# Replacing residues in a minibinder against a Frankia epimerase-like protein

The target was a ribulose-5-phosphate 4-epimerase-like epimerase or aldolase from Frankia.

Target sequence: MATSTETKPSEASKQLDLAEADEAIRAELIVAVQKLHRAQVLPFSVNSNGSVRLPSGDGILVSSYGLKADIGVDDFGVVDFEGRLVRGALGPDVVHALAFHLEVYRARPEVDTVLHTHSPAATSFAVAGKPLPLHYEPLVFLGQRGDIPVTKYGDRTKGSKVSDEVAARLAEHPDTKAILLANHGLLVWGSRPVTTAEFLITVEEAATIIIGAAALGGSRPFPISYGAE

Starting minibinder, 77 residues: MKALNFKEFKKLMKKLLKEAKEAKKKGAGLKTAKKLYKKGFKVYLGFLQSKDALDEKQMNIARKIFRKFVKIVKSIN

Backbone model:
């Protein structure tokens, strides 16, 4: 943090230019949030957050104060991959979440968007401690492979961190596009904010349908294998 | 919601790119730059609302066009 930035003005200028040149990713995340609200997957958005990898690859653009319905261009912070605030502001909820956003970007160099929500149906699986079974065909078409895994609870009173549990699931499930955070919520990722939001909405839709299917005798696996995975 | 398909987006952004280049050449100042920026941002938001934004190729082209526009607008003094 206390850096040698006075000796590297070109790096500081480069980071500032990228923060200012983030207008495309700011717009994309704003529309992604609007889509999430229209789909009603954000009933209480304060503890939800989203991020997009900077074009430079040197950090992320992060929602400052939840995924508010009226999120605007000034509601973002820029952080480096050490979690240090470079520009803008971050509220206390997102500071807590930064670690598991960063774990996704570290584990998945191709990922440019991470979204975290407390969407009720998906979170029901997280609270139940149960993976979300891949029994809903639209998730396959959006690229999900395998059940959506659930972490162990990150109990800070015993030295556990949510980010460590996320890292473990990422290592165990190289092809998943989502993770359920035990007793907490949903974490999804993808390339672009708008398509990542569509995937998140479909995960919540799948969770809703699978819970409903439980009343009818339970959801069934596909009668065929998608990609033998 | 005011969605703009890819064709409409390209047409409006071509016009705004031309305006931004002329404003840069004339040194039109910060007030003009902010006005152009707001127009282009609104046009990009309109594209992002459309089904065409789900198409990877069209989205990549649109993003490139918008970034080019922003770069020019930020160079207006």
């Amino acid at each position: 943090m206390a850096t040698s930035t006075e000796t590297k003005p070109s790096e500081a200028s480069k980071q500032l230019d990228l923060a200012e040149a983030d207008e495309a990713i700011r717009a994309e995340l704003i529309v992604a949030v609007q889509k999430l609200h229209r789909a009603q997957v954000l009933p209480f958005s304060v503890n939800s957050n989203g991020s997009v990898r900077l074009p430079s690859g040197d950090g992320i653009l992060v929602s400052s104060y939840g995924l508010k319905a009226d999120i605007g261009v000034d509601d973002f912070g820029v952080v480096d991959f050490e979690g240090r605030l470079v520009r803008g502001a971050l509220g206390p909820d997102v500071v807590h979440a930064l670690a598991f956003h960063l774990e996704v970007y570290r584990a998945r160099p191709e990922v440019d968007t991470v979204l975290h929500t407390h969407s009720p149906a998906a979170t029901s699986f997280a609270v139940a401690g149960k993976p979300l079974p891949l029994h809903y065909e639209p998730l396959v078409f959006l690229g999900q492979r395998g059940d959506i895994p659930v972490t162990k609870y990150g109990d800070r009173t015993k030295g556990s961190k949510v980010s460590d549990e996320v890292a473990a699931r990422l290592a165990e499930h190289p092809d998943t596009k989502a993770i359920l955070l035990a007793n907490h919520g949903l974490l999804v990722w993808g390339s672009r904010p708008v398509t990542t939001a569509e995937f998140l909405i479909t995960v919540e839709e799948a969770a809703t349908i699978i819970i409903g299917a439980a009343a009818l005798g339970g959801s069934r696996p596909f009668p065929i294998s998608y990609g033998a995975e | 919601m005011k969605a703009l398909n890819f064709k409409e987006f390209k047409k409006l952004m071509k016009k705004l790119l031309k305006e931004a280049k002329e404003a840069k050449k004339k040194g039109a100042g910060l007030k003009t730059a902010k006005k152009l920026y707001k127009k282009g941002f609104k046009v990009y938001l309109g594209f992002l609302q459309s089904k065409d934004a789900l198409d990877e190729k069209q989205m990549n082209i649109a993003r490139k066009i918008f970034r080019k526009f922003v770069k020019i607008v930020k160079s207006i003094n």

The target site centred on a helix presenting acidic E23 and E28, small nonpolar A24, A27 and V31, and then polar Q34, K35 and R38. Nearby lay the target's loop residues V73 and R192 and another helix bearing V194, T195 and E198. The binder faced this surface with its second and third helices.

Nothing here was measured: structures and outcomes alike are computed predictions. Each mutant was made from the running best and compared with it.

## 1. R63K

Binder R63, on helix 3, formed a salt bridge with target E28. R63K left the design a far weaker predicted binder and was discarded. The mutant could not be placed reliably on the target. Lysine kept the positive charge, so arginine's longer reach or its flat, hydrogen-bonding guanidinium group probably mattered.

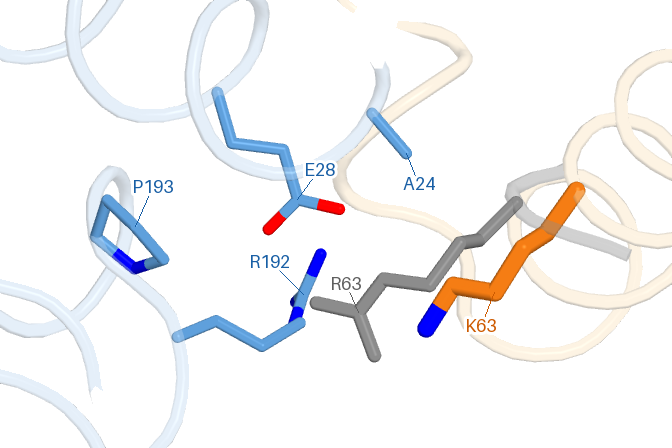
R63K near target A24, E28, R192 and P193, with the old side chain gray, the new one orange and target residues blue. Here and below, any dashes link polar atoms that lie close in one sampled model; a bond that most other predictions lack is treated as absent in the text.

## 2. L48M

Binder L48, on helix 2, rested against target A27, E28 and V31. Once L48M was introduced, predicted binding became much weaker, so leucine stayed. No convincing bound arrangement emerged. Methionine is also hydrophobic, which suggests that this spot depended on leucine's branched shape.

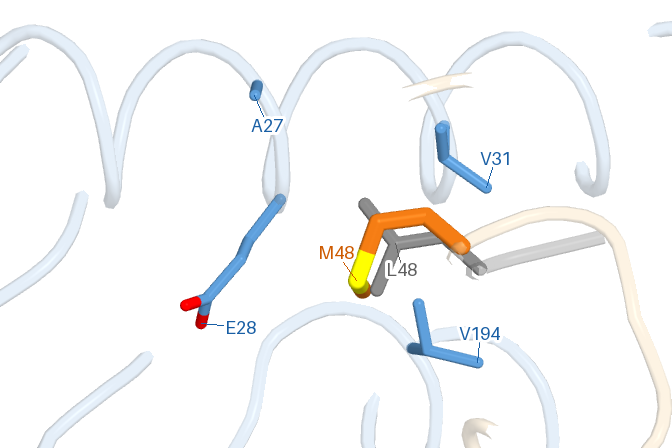
L48M beside target A27, E28, V31 and V194.

## 3. R67K

Binder R67, on helix 3, lay against target A24. The R67K mutant was dropped, with far worse predicted binding. Lysine only grazed target E20, and the binder shifted: its F41 met target I30, while its K74 lost a salt bridge to target E23. That rearrangement may have cost more than the local change did.

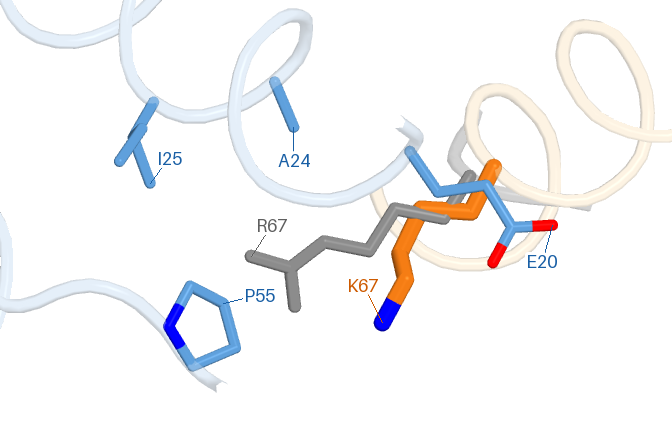
R67K with target E20, A24, I25 and P55.

## 4. Y44R

Binder Y44, on helix 2, covered target A24, A27 and E28 and hydrogen-bonded to E28. With Y44R, computed binding came out far weaker than for the running best, and tyrosine was retained. The mutant had no dependable docking position. Although arginine might have paired with the glutamate, it was probably a poor substitute for an aromatic ring lying over small alanines.

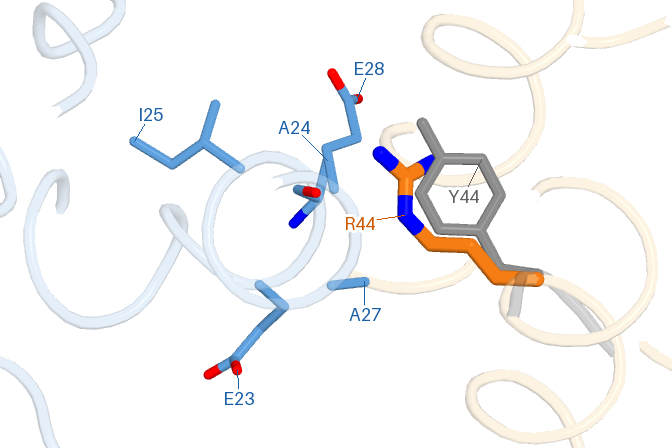
Y44R laid onto the earlier design's pose, near target A24, A27 and E28.

## 5. Q49W

Binder Q49, on helix 2, touched target V31 and hydrogen-bonded to Q34 and R38. Q49W made the design a stronger predicted binder and the new running best. Tryptophan spread across target V31, Q34, K35 and R38, keeping a hydrogen bond to Q34, and binder L45 also reached V31. Long polar side chains offer carbon surface too, and covering it probably outweighed the lost hydrogen bond to R38.

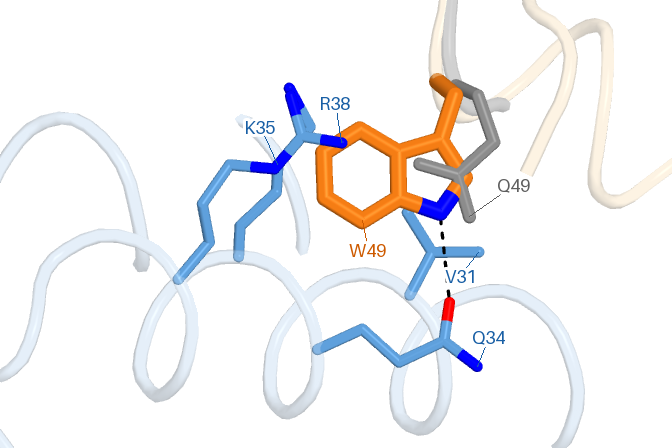
Q49W beside target V31, Q34, K35 and R38.

## 6. W49L

The binder's new W49 spanned target V31, Q34, K35 and R38. Once W49L was introduced, the design became a much weaker binder in the prediction, so tryptophan stayed. Leucine held only target V31, although binder F41 picked up target I30. Hydrophobicity alone apparently could not replace the indole ring's breadth and hydrogen bond.

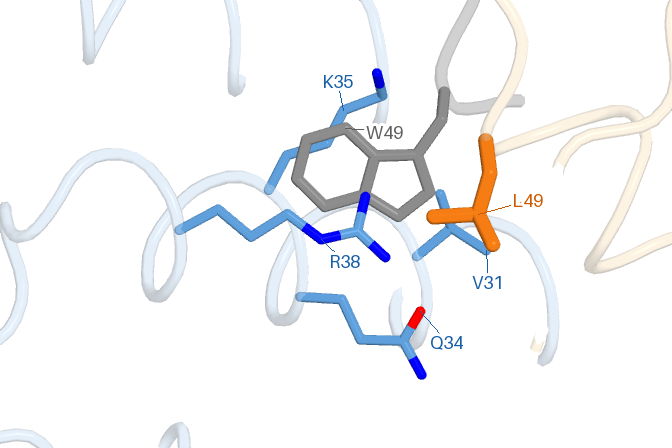
W49L beside target V31, Q34, K35 and R38.

## 7. M59R

Binder M59, on helix 3, nestled against target E28 and R192. The M59R mutant was predicted to bind far worse and was rejected. Its placement was too uncertain to read contacts from. Plausibly, the added positive charge sat badly near target R192 and binder R63, where methionine had supplied neutral packing.

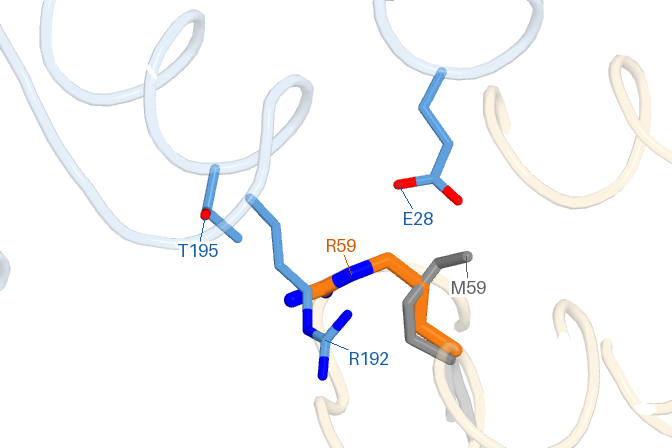
M59R laid onto the earlier design's pose, near target E28, R192 and T195.

## 8. Y44F

Binder Y44 lay over target A24, A27 and E28, with a hydrogen bond to E28. With Y44F, which removes the hydroxyl, predicted binding came out about equal to the running best, which stayed unchanged. Phenylalanine kept target A24 and A27 but lost E28, while binder F41 gained target I30. The ring seemed sufficient in this background.

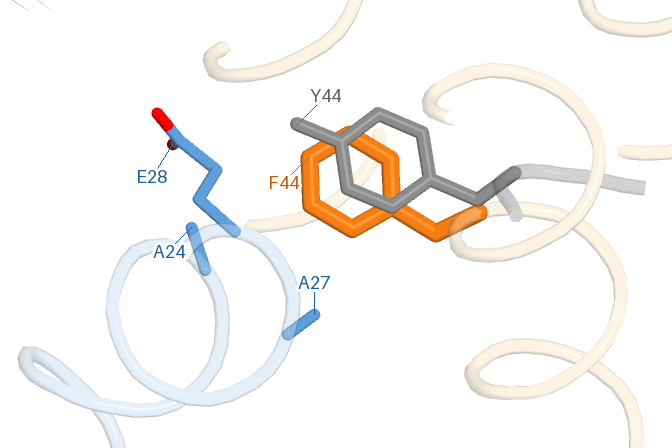
Y44F beside target A24, A27 and E28.

## 9. L45H

Binder L45, on helix 2, contacted target A27 and V31. L45H left the design a weaker predicted binder and was set aside. Histidine kept target V31 and hydrogen-bonded to Q34, but lost A27. The new polar bond probably did not repay the loss of nonpolar packing.

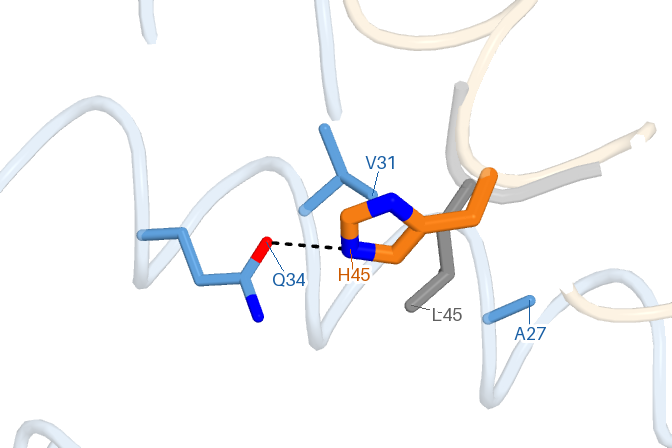
L45H with target A27, V31 and Q34.

## 10. N60D

Binder N60, on helix 3, only brushed target R192. Once N60D was introduced, the design became a tighter predicted binder and took over as the running best, with W49 still in place. Aspartate formed a salt bridge with R192, and binder E56 now did so too. Asparagine and aspartate are nearly the same size, making charge the likely source of the gain.

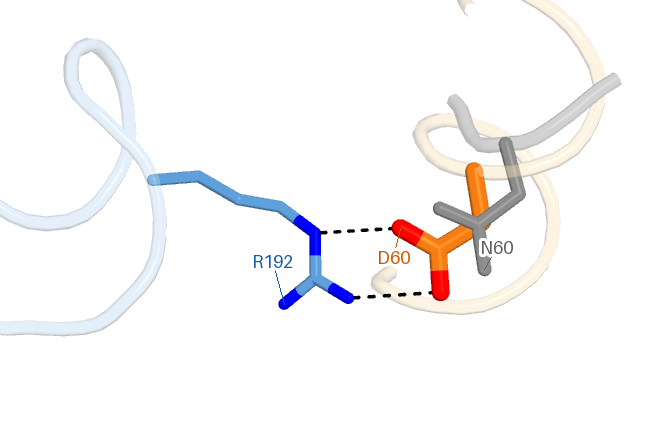
N60D beside target R192.

## 11. L48A

Binder L48 now touched target V194 as well as A27, E28 and V31. The L48A mutant was dropped, its modelled binding far worse. No trustworthy complex emerged. Alanine probably left a hollow in the middle of the interface; together with the methionine result, this suggested a need for both bulk and shape.

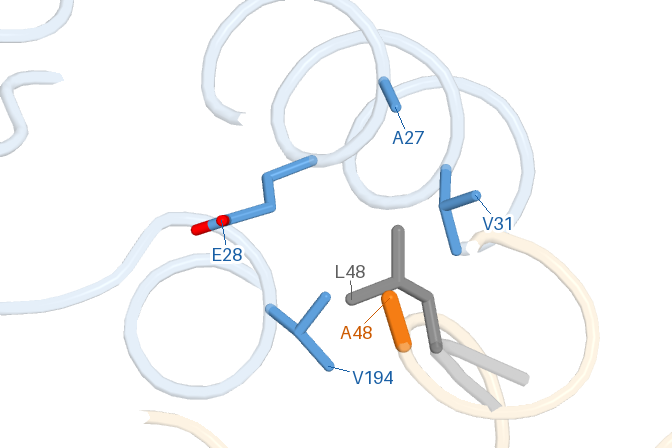
L48A laid onto the earlier design's pose, near target A27, E28, V31 and V194.

## 12. F41R

Binder F41, on helix 2, pressed against target A27 and V73. With F41R, predicted binding came out far weaker than for the running best, so phenylalanine remained. Arginine merely skimmed target I30 and V73, and binder E56 lost its packing and salt bridge with target R192. A charged group likely suited this nonpolar patch poorly.

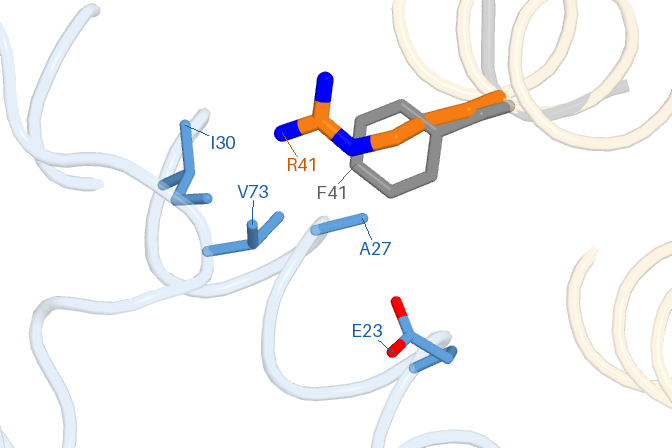
F41R with target E23, A27, I30 and V73.

## 13. F66I

Binder F66, on helix 3, leaned on target E23 and A24. F66I left the design a much weaker predicted binder and was not kept. Isoleucine lost E23 and scarcely reached A24. The shorter side chain presumably could not span the gap that the ring had filled.

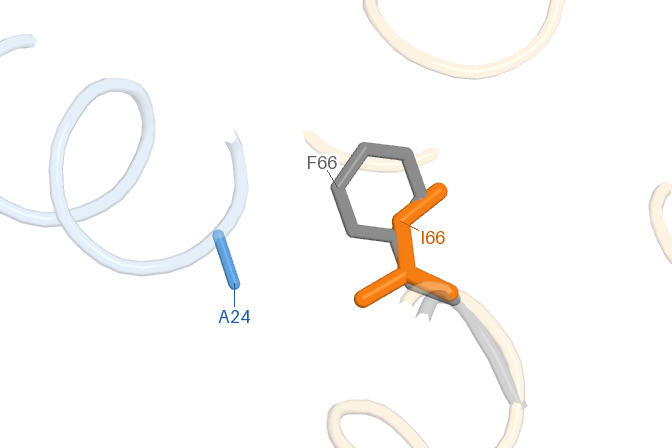
F66I near target A24, with the old binder laid onto the new pose.

## 14. E8Q

Binder E8, on helix 1, had no lasting contact with the target. Once E8Q was introduced, predicted binding became neither appreciably tighter nor weaker, and the running best stood. Glutamine made no consistent contact either, so the charge here probably mattered little to the interface.

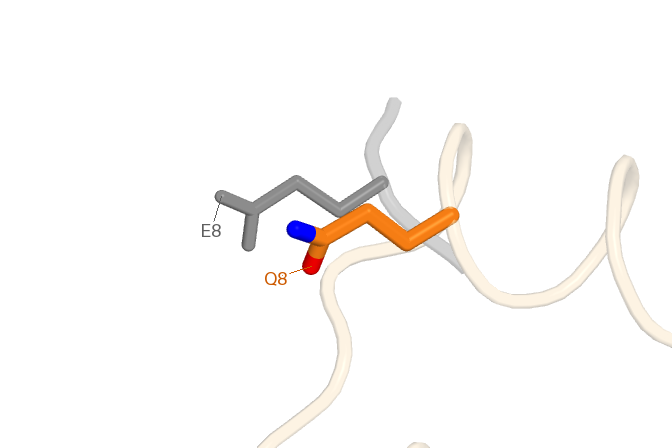
E8Q, with no target residue close enough to be drawn.

## 15. R67N

Binder R67 still lay against target A24. The R67N mutant brought no real predicted gain or loss and was not carried forward. Asparagine hardly reached A24, while binder V70 gained contact with target E23. Arginine thus seemed dispensable here. The contacts did not explain why lysine, tried in an earlier background, had fared so much worse.

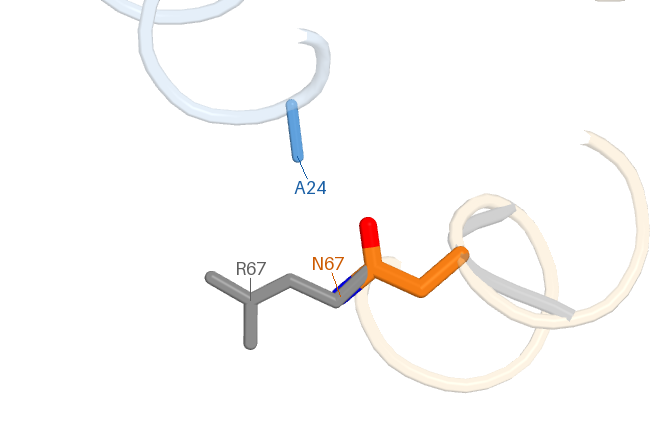
R67N near target A24, with the old binder laid onto the new pose.

## 16. Y44F

Binder Y44 still covered target A24, A27 and E28 and hydrogen-bonded to E28, now in a design carrying D60. With Y44F, computed binding came out weaker than for the running best, so tyrosine stayed. Phenylalanine preserved the packing but lacked the hydrogen bond, and binder L54 lost contact with target E198. Since this replacement had been neutral before, the hydroxyl's value apparently depended on the surrounding interface.

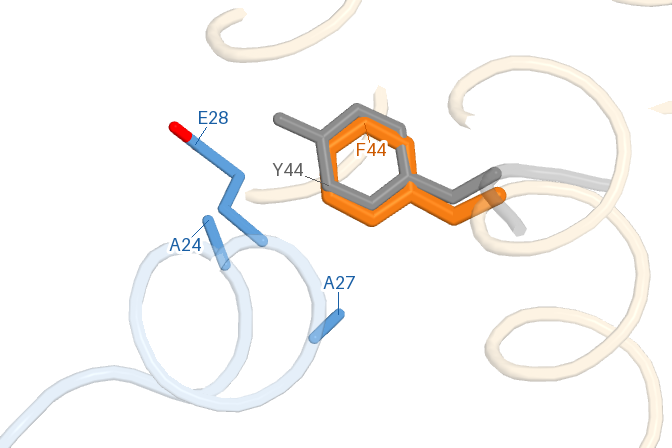
Y44F with target A24, A27 and E28.

## 17. W49L

Binder W49 still spanned target V31, Q34, K35 and R38, hydrogen-bonding to Q34. W49L left the D60-containing design a weaker predicted binder and was discarded. Leucine again reached only V31. The penalty was smaller than before, perhaps because the salt bridges to target R192 helped hold the binder in place.

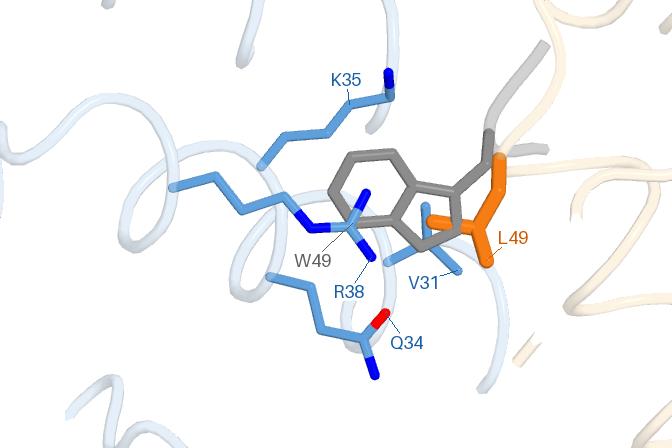
W49L with target V31, Q34, K35 and R38.

## The final design and what this target wants

The overall best design carried Q49W and N60D. It was predicted to bind far better than the start, with a confidently modelled interface.

Final sequence: MKALNFKEFKKLMKKLLKEAKEAKKKGAGLKTAKKLYKKGFKVYLGFLWSKDALDEKQMDIARKIFRKFVKIVKSIN

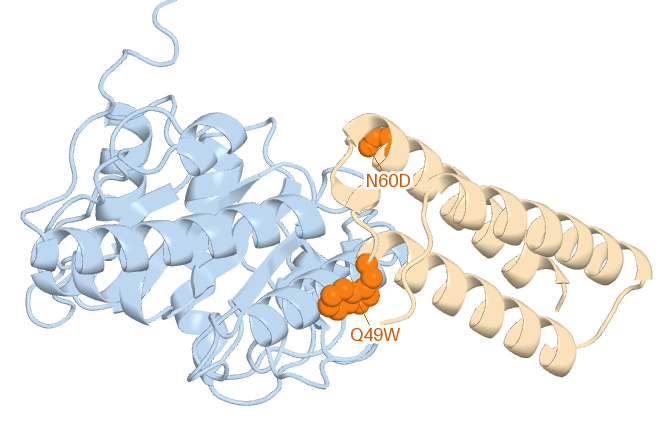
The whole final complex, with the target pale blue, the binder pale orange and the side chains changed by Q49W and N60D as orange spheres.

The predictions favored a closely fitted hydrophobic face on binder helix 2: phenylalanine at 41, an aromatic ring at 44, preferably tyrosine for its hydrogen bond to target E28, and leucines at 45 and 48 over target A27 and V31. Tryptophan at 49 extended that face across target Q34, K35 and R38.

On binder helix 3, they favored arginine at 63 opposite target E28, neutral methionine at 59, phenylalanine at 66 and aspartate at 60 facing target R192. Binder E56 also paired with R192, though it was never varied. Position 8 tolerated glutamine, and position 67 gave mixed results.

The predictions argued against positive charge at binder positions 41, 44 and 59, histidine at 45, and smaller side chains at 48, 49 and 66. Even conservative replacements such as R63K and L48M were best avoided, since this target appeared to need shape and reach as well as matching chemistry.